Substitutions in an antibody Fv against antihemorrhagic factor cHLP-A

The target is the cystatin fetuin-A-type domain of antihemorrhagic factor cHLP-A from Gloydius brevicauda.

Target sequence: QLGPNMDCNTKGTKDWADIGVRYINEHKLDGYKNALNIIKIFRLLPSDGRSVIVHFKLNLLETKCHVLDPTPVENCAVRQQHNHAVEMDCNVRIIHDIATFEDEVFVKCK

Starting Fv, numbered sequentially along each chain: VH: EVQLVQSGAEVKKPGASVKVSCKASGYNISFESFHWVRQAPGQGLEWIGGIRLIYGIIIYRRKFQGRVTMTADTSTSTVYMELSSLRSEDTAVYYCARSQNPAFAYWGQGTLVTVSS VL: DVQVTQSPSSLSASVGDRVTITCRSSQSLVDRNGKNIFSWYLHKPGKAPQLLIYEASNRASGVPDRFSGSGSGTDFTLTISSLQPEDFATYYCMQFYAAVKTFGQGTKVEIK

Computed backbone of the complex, before any changes:
Amino acid sequence: QLGPNMDCNTKGTKDWADIGVRYINEHKLDGYKNALNIIKIFRLLPSDGRSVIVHFKLNLLETKCHVLDPTPVENCAVRQQHNHAVEMDCNVRIIHDIATFEDEVFVKCK
Amino acid sequence: EVQLVQSGAEVKKPGASVKVSCKASGYNISFESFHWVRQAPGQGLEWIGGIRLIYGIIIYRRKFQGRVTMTADTSTSTVYMELSSLRSEDTAVYYCARSQNPAFAYWGQGTLVTVSS
Amino acid sequence: DVQVTQSPSSLSASVGDRVTITCRSSQSLVDRNGKNIFSWYLHKPGKAPQLLIYEASNRASGVPDRFSGSGSGTDFTLTISSLQPEDFATYYCMQFYAAVKTFGQGTKVEIK
């Protein structure tokens, strides 16, 4: 039956994207939290039985919550500038080792 | 830099439970992995289990399965280990450790749990 | 579980001596990136264990140059090139490769 390690294989695209967004926001030292808008690309790559490799491209919307605000990002209102949301695209790859708990996380945003 | 501060020594009777806390100063623990290791008198180090909060993953060594519960409170940056149905052979110093570069880079000061009839 | 066998169980040495401690794993500890997921610790009574070596050969921050680790796959060695008074302690190796972490039995290094 499913154990804690097997939960990674049952996670949906949204669950993985939310983990990616948390990595993006937690690496920021200043500025506003970014909320998930669109999952543009999602790939769960073949595993060697030890690592889970996820690649996604996310479109994010800047929120009104500063990164130091404890409010969860899903409860933060979207910022508006001149009647448009402030958007950001990020490429994220997570390599999760299910035995060691170690992550290699690669983020590139524009 | 990072300090792990554990709760104080406990004296328990067989059949009781103990809950040991480990507070990680000054940062968000959700991206970290925490582990519990014990040393009984005259014995070596023994890994009990580990927790990775961001993925909701907890792994216990089989011999503790069913008696150990690991939890965390991210708002207080504290991880916990509860061991139930205590026996005299559970007398040990219990350590929390944070893993880094798949190794235990940071350790709590240890908590002596004494189980005596 | 991955078994890790450490030897010797104890040794006596003098300040200035070269000391070697070995560990053997029941299976290879090399990950997909070629890293040996294996570490060495120092433990003194009344203190928490201290990480000495990670990934088989990398010294942890603040660990003196006299400590070195070597080996790959299943066979690993910790070397103390010139034993100092503060080095009398028990040493443990550990594999972190498998989900269930296992330590060697320990090597007590005693003053001769």
């Amino acid at each position: 039956q499913l154990g804690p390690n097997m939960d990674c294989n049952t996670k949906g695209t949204k669950d993985w994207a939310d983990i990616g967004v948390r990595y993006i926001n937690e690496h920021k030292l200043d500025g506003y939290k970014n909320a998930l808008n669109i999952i543009k690309i999602f790939r769960l790559l073949p595993s060697d039985g030890r690592s889970v490799i996820v690649h996604f491209k996310l479109n994010l919307l800047e929120t009104k919550c500063h990164v130091l605000d404890p409010t969860p990002v899903e409860n933060c209102a979207v910022r508006q500038q001149h009647n448009h949301a402030v958007e950001m695209d990020c490429n994220v790859r997570i390599i999760h080792d299910i035995a060691t708990f170690e992550d290699e996380v690669f983020v590139k945003c524009k | 830099e990072v300090q792990l501060v554990q709760s104080g020594a406990e004296v328990k009777k067989p059949g009781a439970s103990v809950k040991v806390s480990c507070k990680a100063s000054g940062y968000n623990i959700s991206f970290e992995s925490f582990h519990w290791v014990r040393q009984a008198p005259g014995q070596g180090l023994e890994w009990i289990g580990g927790i990775r909060l961001i993925y909701g993953i907890i792994i216990y060594r089989r011999k503790f399965q069913g008696r150990v519960t690991m939890t965390a409170d991210t708002s207080t940056s504290t991880v916990y280990m509860e061991l139930s149905s205590l026996r005299s052979e559970d007398t040990a110093v219990y350590y929390c450790a944070r893993s880094q570069n798949p190794a235990f880079a940071y350790w709590g000061q240890g908590t002596l749990v004494t189980v005596s009839s | 579980d991955v078994q890790v066998t450490q030897s010797p169980s104890s040794l006596s040495a003098s300040v200035g001596d070269r000391v070697t401690i070995t560990c053997r794993s029941s299976q290879s500890l090399v990950d997909r990136n070629g890293k040996n997921i294996f570490s060495w610790y120092l433990h003194k009574p009344g203190k928490a264990p201290q990480l000495l070596i990670y990934e088989a050969s990398n010294r942890a921050s603040g660990v003196p140059d006299r400590f070195s680790g070597s080996g790959s796959g299943t066979d690993f060695t910790l070397t103390i090139s010139s034993l100092q008074p503060e080095d009398f302690a028990t040493y443990y190796c550990m594999q972190f490769y498998a989900a269930v972490k296992t330590f060697g039995q320990g090597t007590k290094v005693e003053i001769k």

All structures and binding effects described here, however plausible, are computed predictions rather than measurements.

(1) With heavy Phe31Glu, the Fv is predicted to grip the target more loosely than its parent, the starting design. In CDR-H1, the phenylalanine lies against target Arg22, Tyr23 and Glu26. The mutant cannot be placed reliably, but losing the ring and bringing an acid near target Glu26 may both be costly.

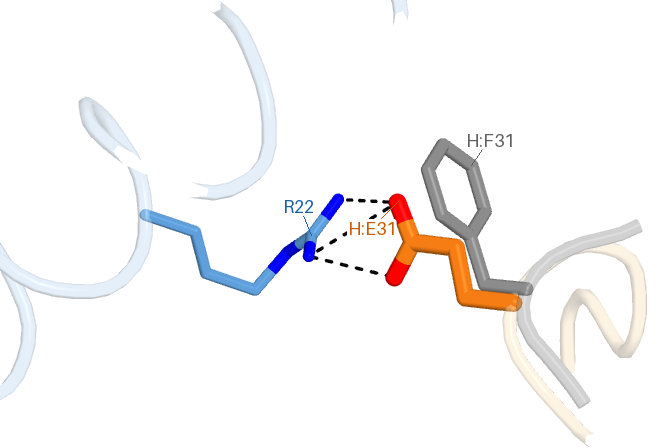
Heavy Phe31Glu near target Arg22, with the parent overlaid on the mutant pose (old side chain gray, new orange, target residues blue). Each close-up shows one of several predicted models, with close polar atoms joined by dashes; some don't hold up in repeat predictions, and the text doesn't count them.

(2) In predicted binding, the heavy Tyr55Met/light Phe96Tyr mutant is improved, and it becomes the parent. In CDR-H2, methionine keeps the tyrosine's packing against target Trp16 and Ile19 but gives up His96 and Asp103. Light residue 96, in CDR-L3, draws back from target Thr100. The pose shifts, and heavy Arg52 gains a hydrogen bond to target His96. Neither substitution can be credited alone.

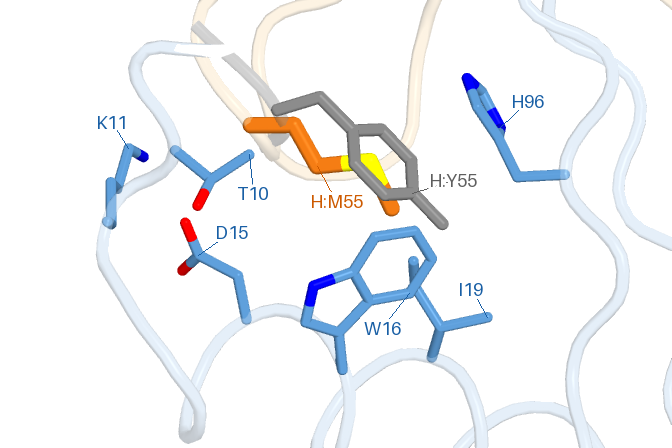
Heavy Tyr55Met among target Thr10, Lys11, Asp15, Trp16, Ile19 and His96, with the parent overlaid on the mutant pose.

(3) The affinity prediction for heavy Ile51Met/Pro102His shows no real departure from the parent, which is kept. Either side chain at heavy 51 only grazes target Phe101. In CDR-H3, histidine loses the proline's packing against target Thr100 and Glu102, but neighboring heavy Asn101 picks up Glu102, perhaps compensating.

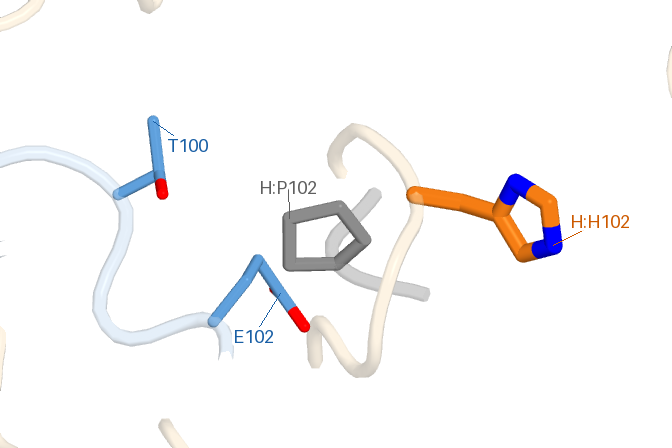
Heavy Pro102His beside target Thr100 and Glu102.

(4) Modelled with the target, the heavy Ser30Arg/light Ile37Leu mutant appears a far stronger binder and becomes the parent. The CDR-H1 serine has no stable partner, whereas arginine forms salt bridges with target Asp15 and Asp18, despite the like charge of nearby Lys14. Light residue 37 stays marginal to the interface. Charge pairing along the target helix is the likelier cause, although it is not tested alone.

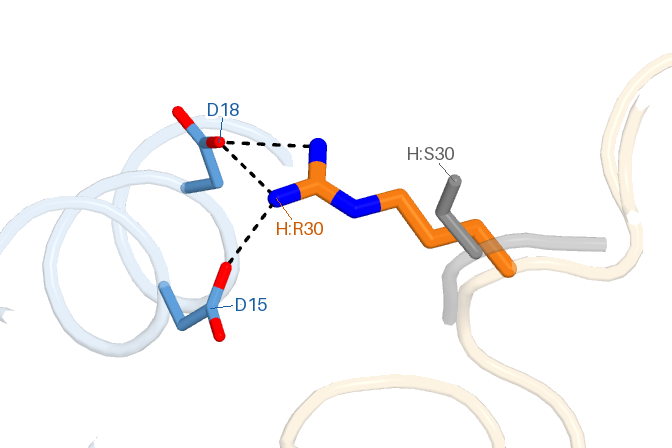
Heavy Ser30Arg with target Asp15 and Asp18.

(5) Once heavy Gly50Ile/Ile58Tyr is introduced, the Fv is expected to hold the target slightly more loosely, so the parent stands. Within CDR-H2, Ile50 presses against target Phe101, while Tyr58 finds no lasting contact. Heavy Ser33 loses target Phe101 and heavy Arg52 loses target His96, suggesting that the added bulk displaces existing interactions.

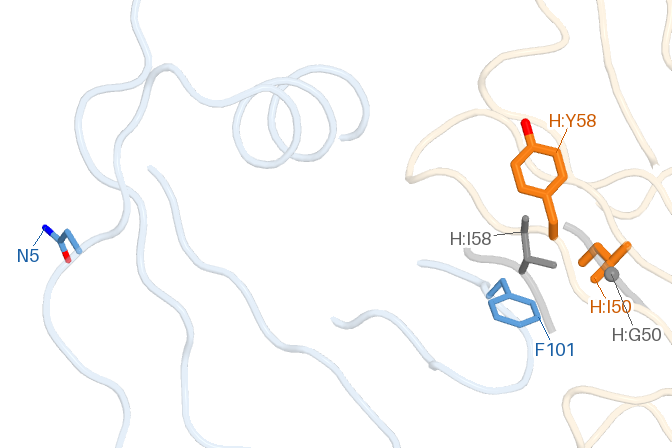
Heavy Gly50Ile/Ile58Tyr with target Asn5 and Phe101.

(6) Computed binding of the light Tyr97Glu mutant is essentially unchanged, and it is not retained. This CDR-L3 position keeps its backbone hydrogen bond to target Arg50 and trades packing for a salt bridge. Light Arg32 meanwhile switches from target Glu104 to Asp48. These exchanges seem to balance.

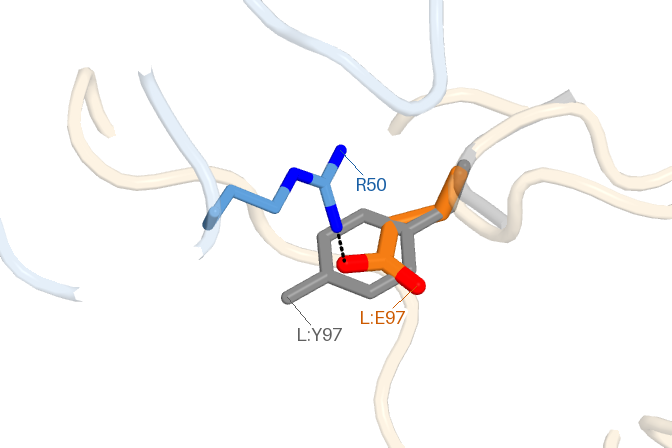
Light Tyr97Glu beside target Arg50.

(7) For heavy Phe31Trp/Ile57His, predicted affinity is about level with the parent, which stays. Tryptophan covers target Asp18, Ile19 and Arg22, as phenylalanine does. In CDR-H2, histidine keeps target Phe101, reaches Leu2 and Met6, and hydrogen-bonds to His96. Losses elsewhere may offset this, including the bond from heavy Arg52 to the target Phe101 backbone.

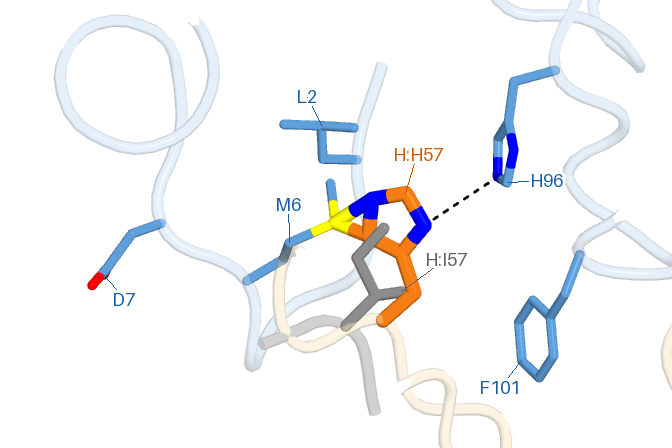
Heavy Ile57His among target Leu2, Met6, Asp7, His96 and Phe101.

(8) In the modelled complex, heavy Tyr27Met seems to make no difference to binding and is set aside. Neither residue at this CDR-H1 site engages the target consistently. Elsewhere, the CDR-H2 backbone gains hydrogen bonds to target Asn9 and Lys11, while heavy Arg52 releases target His96.

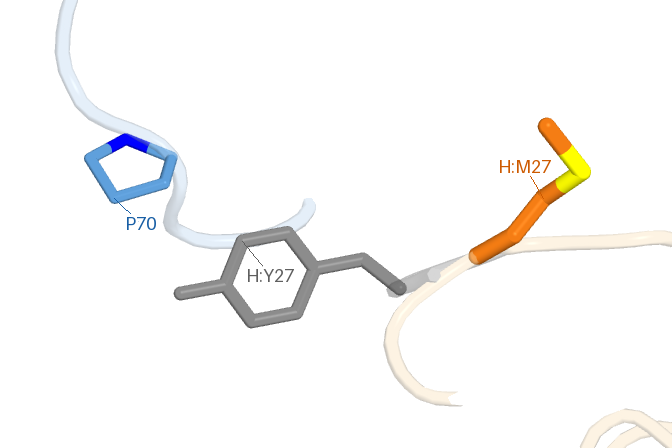
Heavy Tyr27Met with target Pro70.

(9) With heavy His35Glu/Arg52Trp, the Fv is predicted to grip far more loosely, and the parent is kept. Heavy His35 only brushes target Phe101, but heavy Arg52 lies against that residue, bonds to its backbone and to target His96, and pairs with target Asp103. Tryptophan cannot supply that salt bridge. However, the mutant has no dependable pose, and either substitution could be responsible.

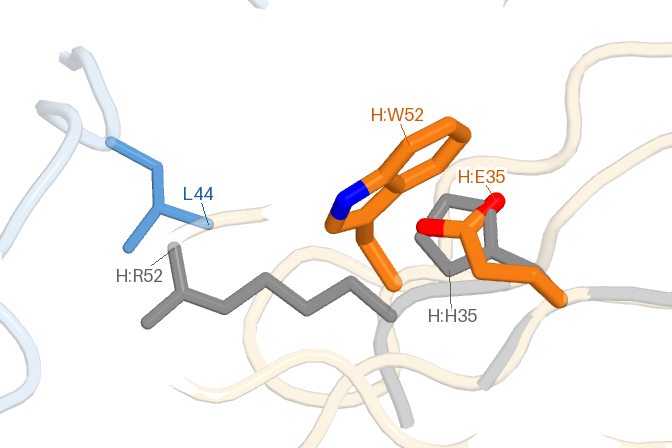
Heavy His35Glu/Arg52Trp near target Leu44, with the parent overlaid on the mutant pose.

(10) In predicted binding, the heavy Gly56Gln mutant is about unchanged and is not adopted. This CDR-H2 position has no persistent partner before or after, which may explain its tolerance, although heavy Ser33 slips off target Phe101.

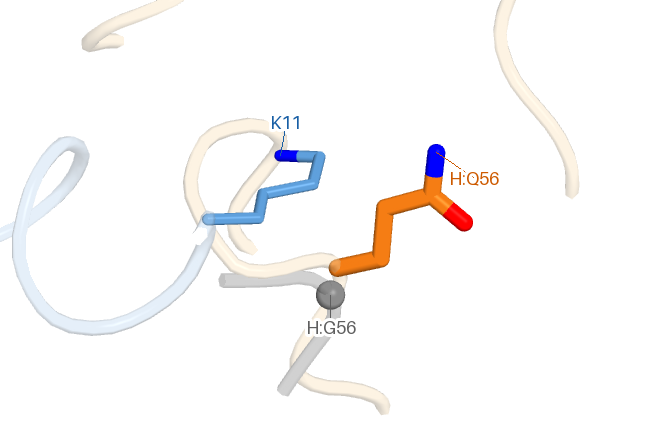
Heavy Gly56Gln with target Lys11.

(11) The computed affinity of heavy Ser33Ala/Gln100Glu roughly matches that of the parent, which remains. In CDR-H1, alanine meets target Phe101 as serine does, suggesting that the hydroxyl is dispensable. Heavy residue 100, in CDR-H3, stays unengaged, and light Arg32 exchanges target Glu104 for Asp48.

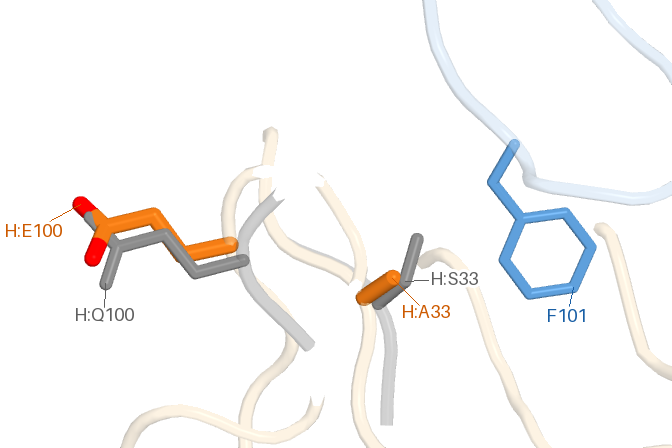
Heavy Ser33Ala/Gln100Glu with target Phe101.

(12) Modelled in complex, the heavy His35Asp mutant appears a weaker binder and is dropped. The CDR-H1 histidine's glancing contact with target Phe101 disappears. So small a loss hardly explains the result, though an unpaired charge near a hydrophobic ring may be unfavorable.

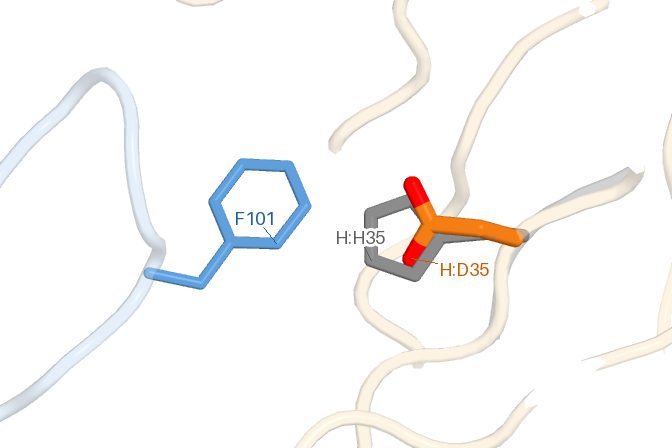
Heavy His35Asp with target Phe101.

(13) Once heavy Met55Phe is made, the Fv is expected to hold the target less tightly, so methionine stays. In the parent it rests against target Asp15 and Trp16; phenylalanine keeps these and adds Ile19. The contacts do not account for the decline, but a rigid ring may fit this helix face less well than a flexible chain.

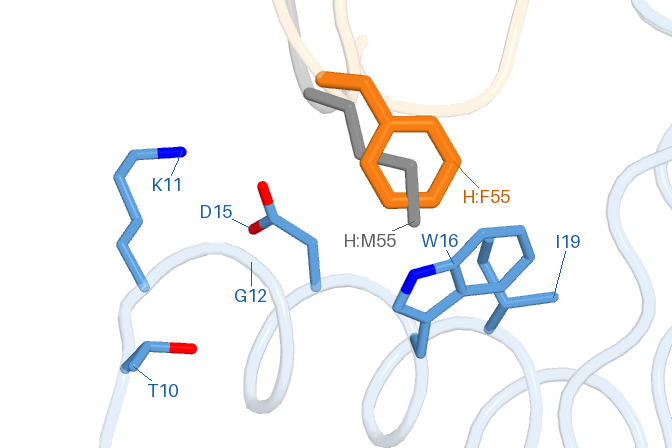
Heavy Met55Phe among target Thr10, Lys11, Gly12, Asp15, Trp16 and Ile19.

(14) Predicted binding of the light Tyr97Trp mutant is effectively unchanged, and the parent stands. Tryptophan preserves both the packing and the backbone hydrogen bond with target Arg50. Since glutamate is also tolerated, the backbone may matter more here than the side chain.

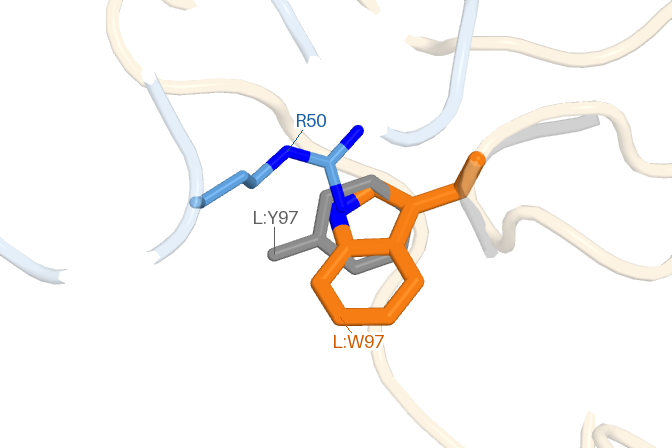
Light Tyr97Trp beside target Arg50.

(15) The affinity prediction for heavy Met55Tyr/light Ala98Ile is a large decline, and neither substitution is kept. In the parent, the methionine contacts target Asp15 and Trp16, and the CDR-L3 alanine skims target Ala99. The mutant's placement is too uncertain to assign contacts. An aromatic penalty at heavy 55 would agree with mutant 13, but the bulkier light residue may contribute.

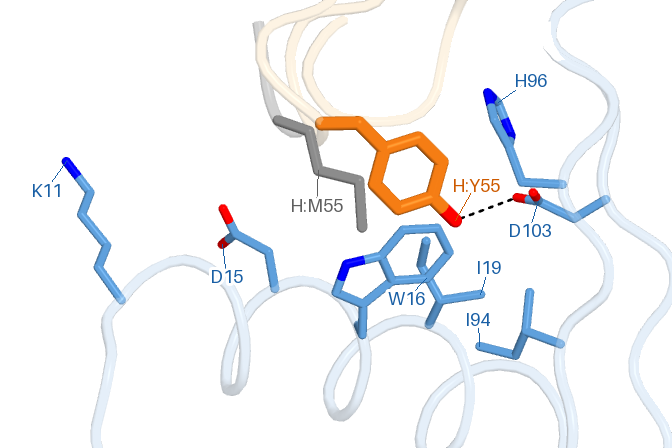
Heavy Met55Tyr with target Lys11, Asp15, Trp16, Ile19, Ile94, His96 and Asp103.

(16) Modelled with the target, the heavy Met55Leu mutant seems a slightly stronger binder and becomes the parent. Leucine retains target Asp15 and Trp16, adds Ile19, and gains a backbone hydrogen bond to Asp15. Because phenylalanine also reaches target Ile19, the benefit probably comes from aliphatic shape or the new bond.

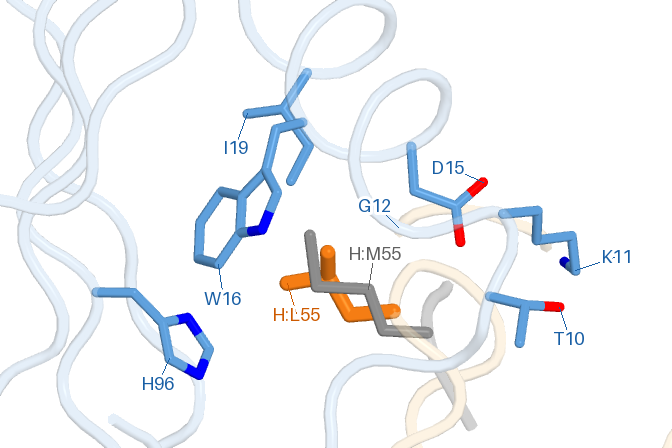
Heavy Met55Leu among target Thr10, Lys11, Gly12, Asp15, Trp16, Ile19 and His96.

(17) With heavy Pro102Ala, the Fv is predicted to grip slightly more tightly, and the substitution is carried forward. Alanine preserves the packing against target Thr100 and Glu102, which histidine loses in mutant 3, and adds a backbone hydrogen bond to Glu102. Replacing proline frees an amide NH, plausibly allowing that bond.

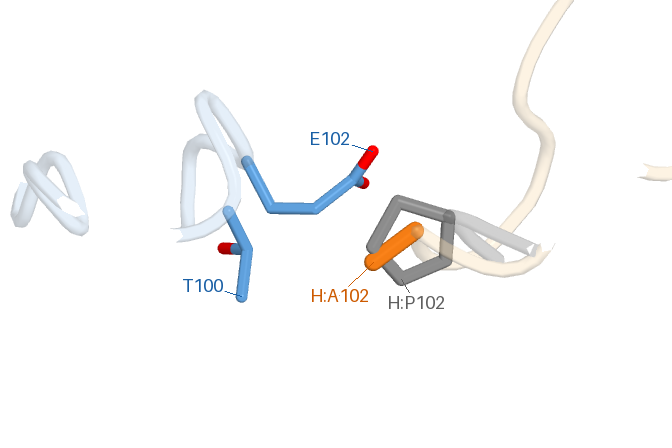
Heavy Pro102Ala beside target Thr100 and Glu102.

(18) In computed binding, the heavy Glu32Phe/light Ala99Ser mutant is about unchanged, and the parent is retained. Phenylalanine removes a CDR-H1 salt bridge to target Arg22, and serine loosens the CDR-L3 contact with target Ala99. No new contact explains the tolerance, so these interactions may contribute little.

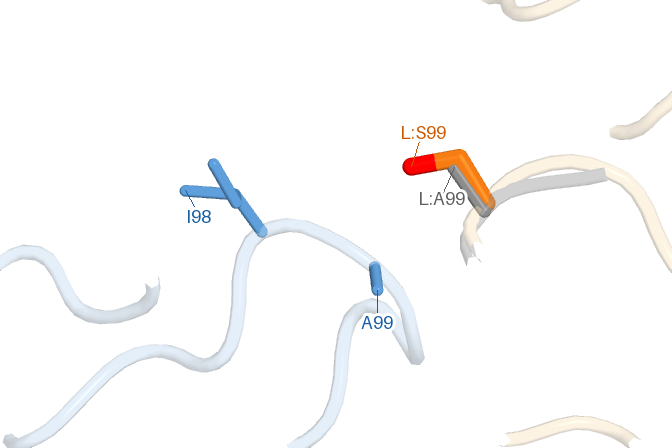
Light Ala99Ser beside target Ile98 and Ala99.

(19) For heavy Ser33Ala/Ile57Gly, predicted affinity shows a slight improvement over the parent, and both substitutions are kept. Heavy Ala33 stays against target Phe101, while glycine largely gives up the isoleucine's contact with it. The contacts offer no clear reason for the gain, and neither substitution is tested alone.

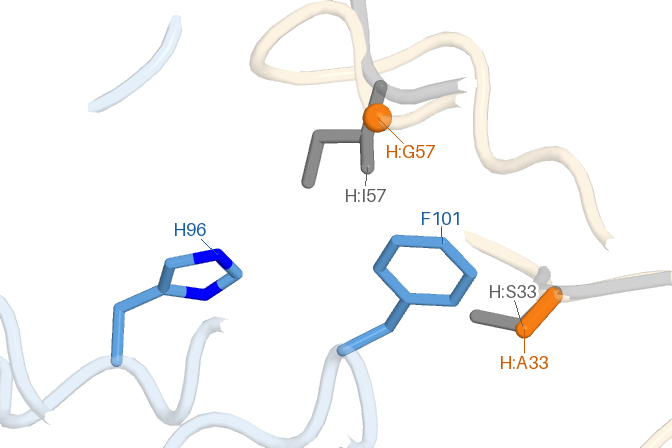
Heavy Ser33Ala/Ile57Gly with target His96 and Phe101.

Mutant 19 ranks best overall and is predicted to bind far better than the starting design, with a confidently modelled interface. It carries heavy Ser30Arg/Ser33Ala/Tyr55Leu/Ile57Gly/Pro102Ala and light Ile37Leu/Phe96Tyr.

Final sequence: VH: EVQLVQSGAEVKKPGASVKVSCKASGYNIRFEAFHWVRQAPGQGLEWIGGIRLILGGIIYRRKFQGRVTMTADTSTSTVYMELSSLRSEDTAVYYCARSQNAAFAYWGQGTLVTVSS VL: DVQVTQSPSSLSASVGDRVTITCRSSQSLVDRNGKNLFSWYLHKPGKAPQLLIYEASNRASGVPDRFSGSGSGTDFTLTISSLQPEDFATYYCMQYYAAVKTFGQGTKVEIK

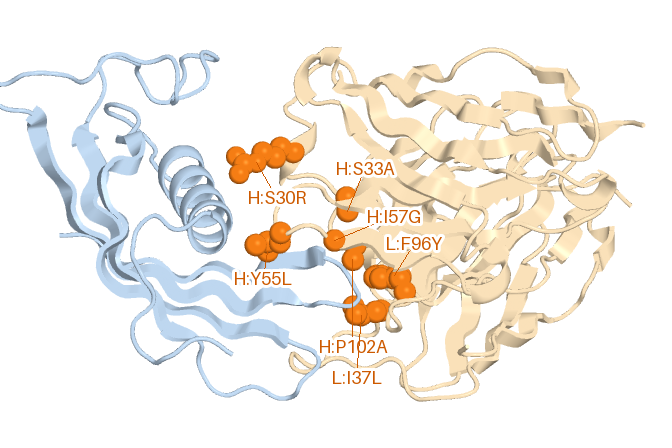
The final complex, with the target pale blue, the Fv pale orange and side chains that differ from the start as orange spheres.

Against the target helix, the predictions favor arginine at heavy 30 to pair with Asp15 and Asp18, an aromatic residue at heavy 31 over Ile19 and Arg22, and an aliphatic residue, preferably leucine, at heavy 55 beside Trp16. Around target Phe101, they favor a small residue at heavy 33 and retention of heavy Arg52, which also pairs with target Asp103. At heavy 102, they slightly prefer a small residue whose backbone can bond to target Glu102.

The light chain adds contacts from Arg32 to target Glu104, Lys101 to the target Ala99 backbone, and residue 97 to target Arg50, with tyrosine, tryptophan and glutamate serving about equally at 97. The predictions disfavor acids at heavy 31 and 35, aromatic rings at heavy 55 and, less certainly because they appear only in paired substitutions, tryptophan at heavy 52 and added bulk at heavy 50 or light 98.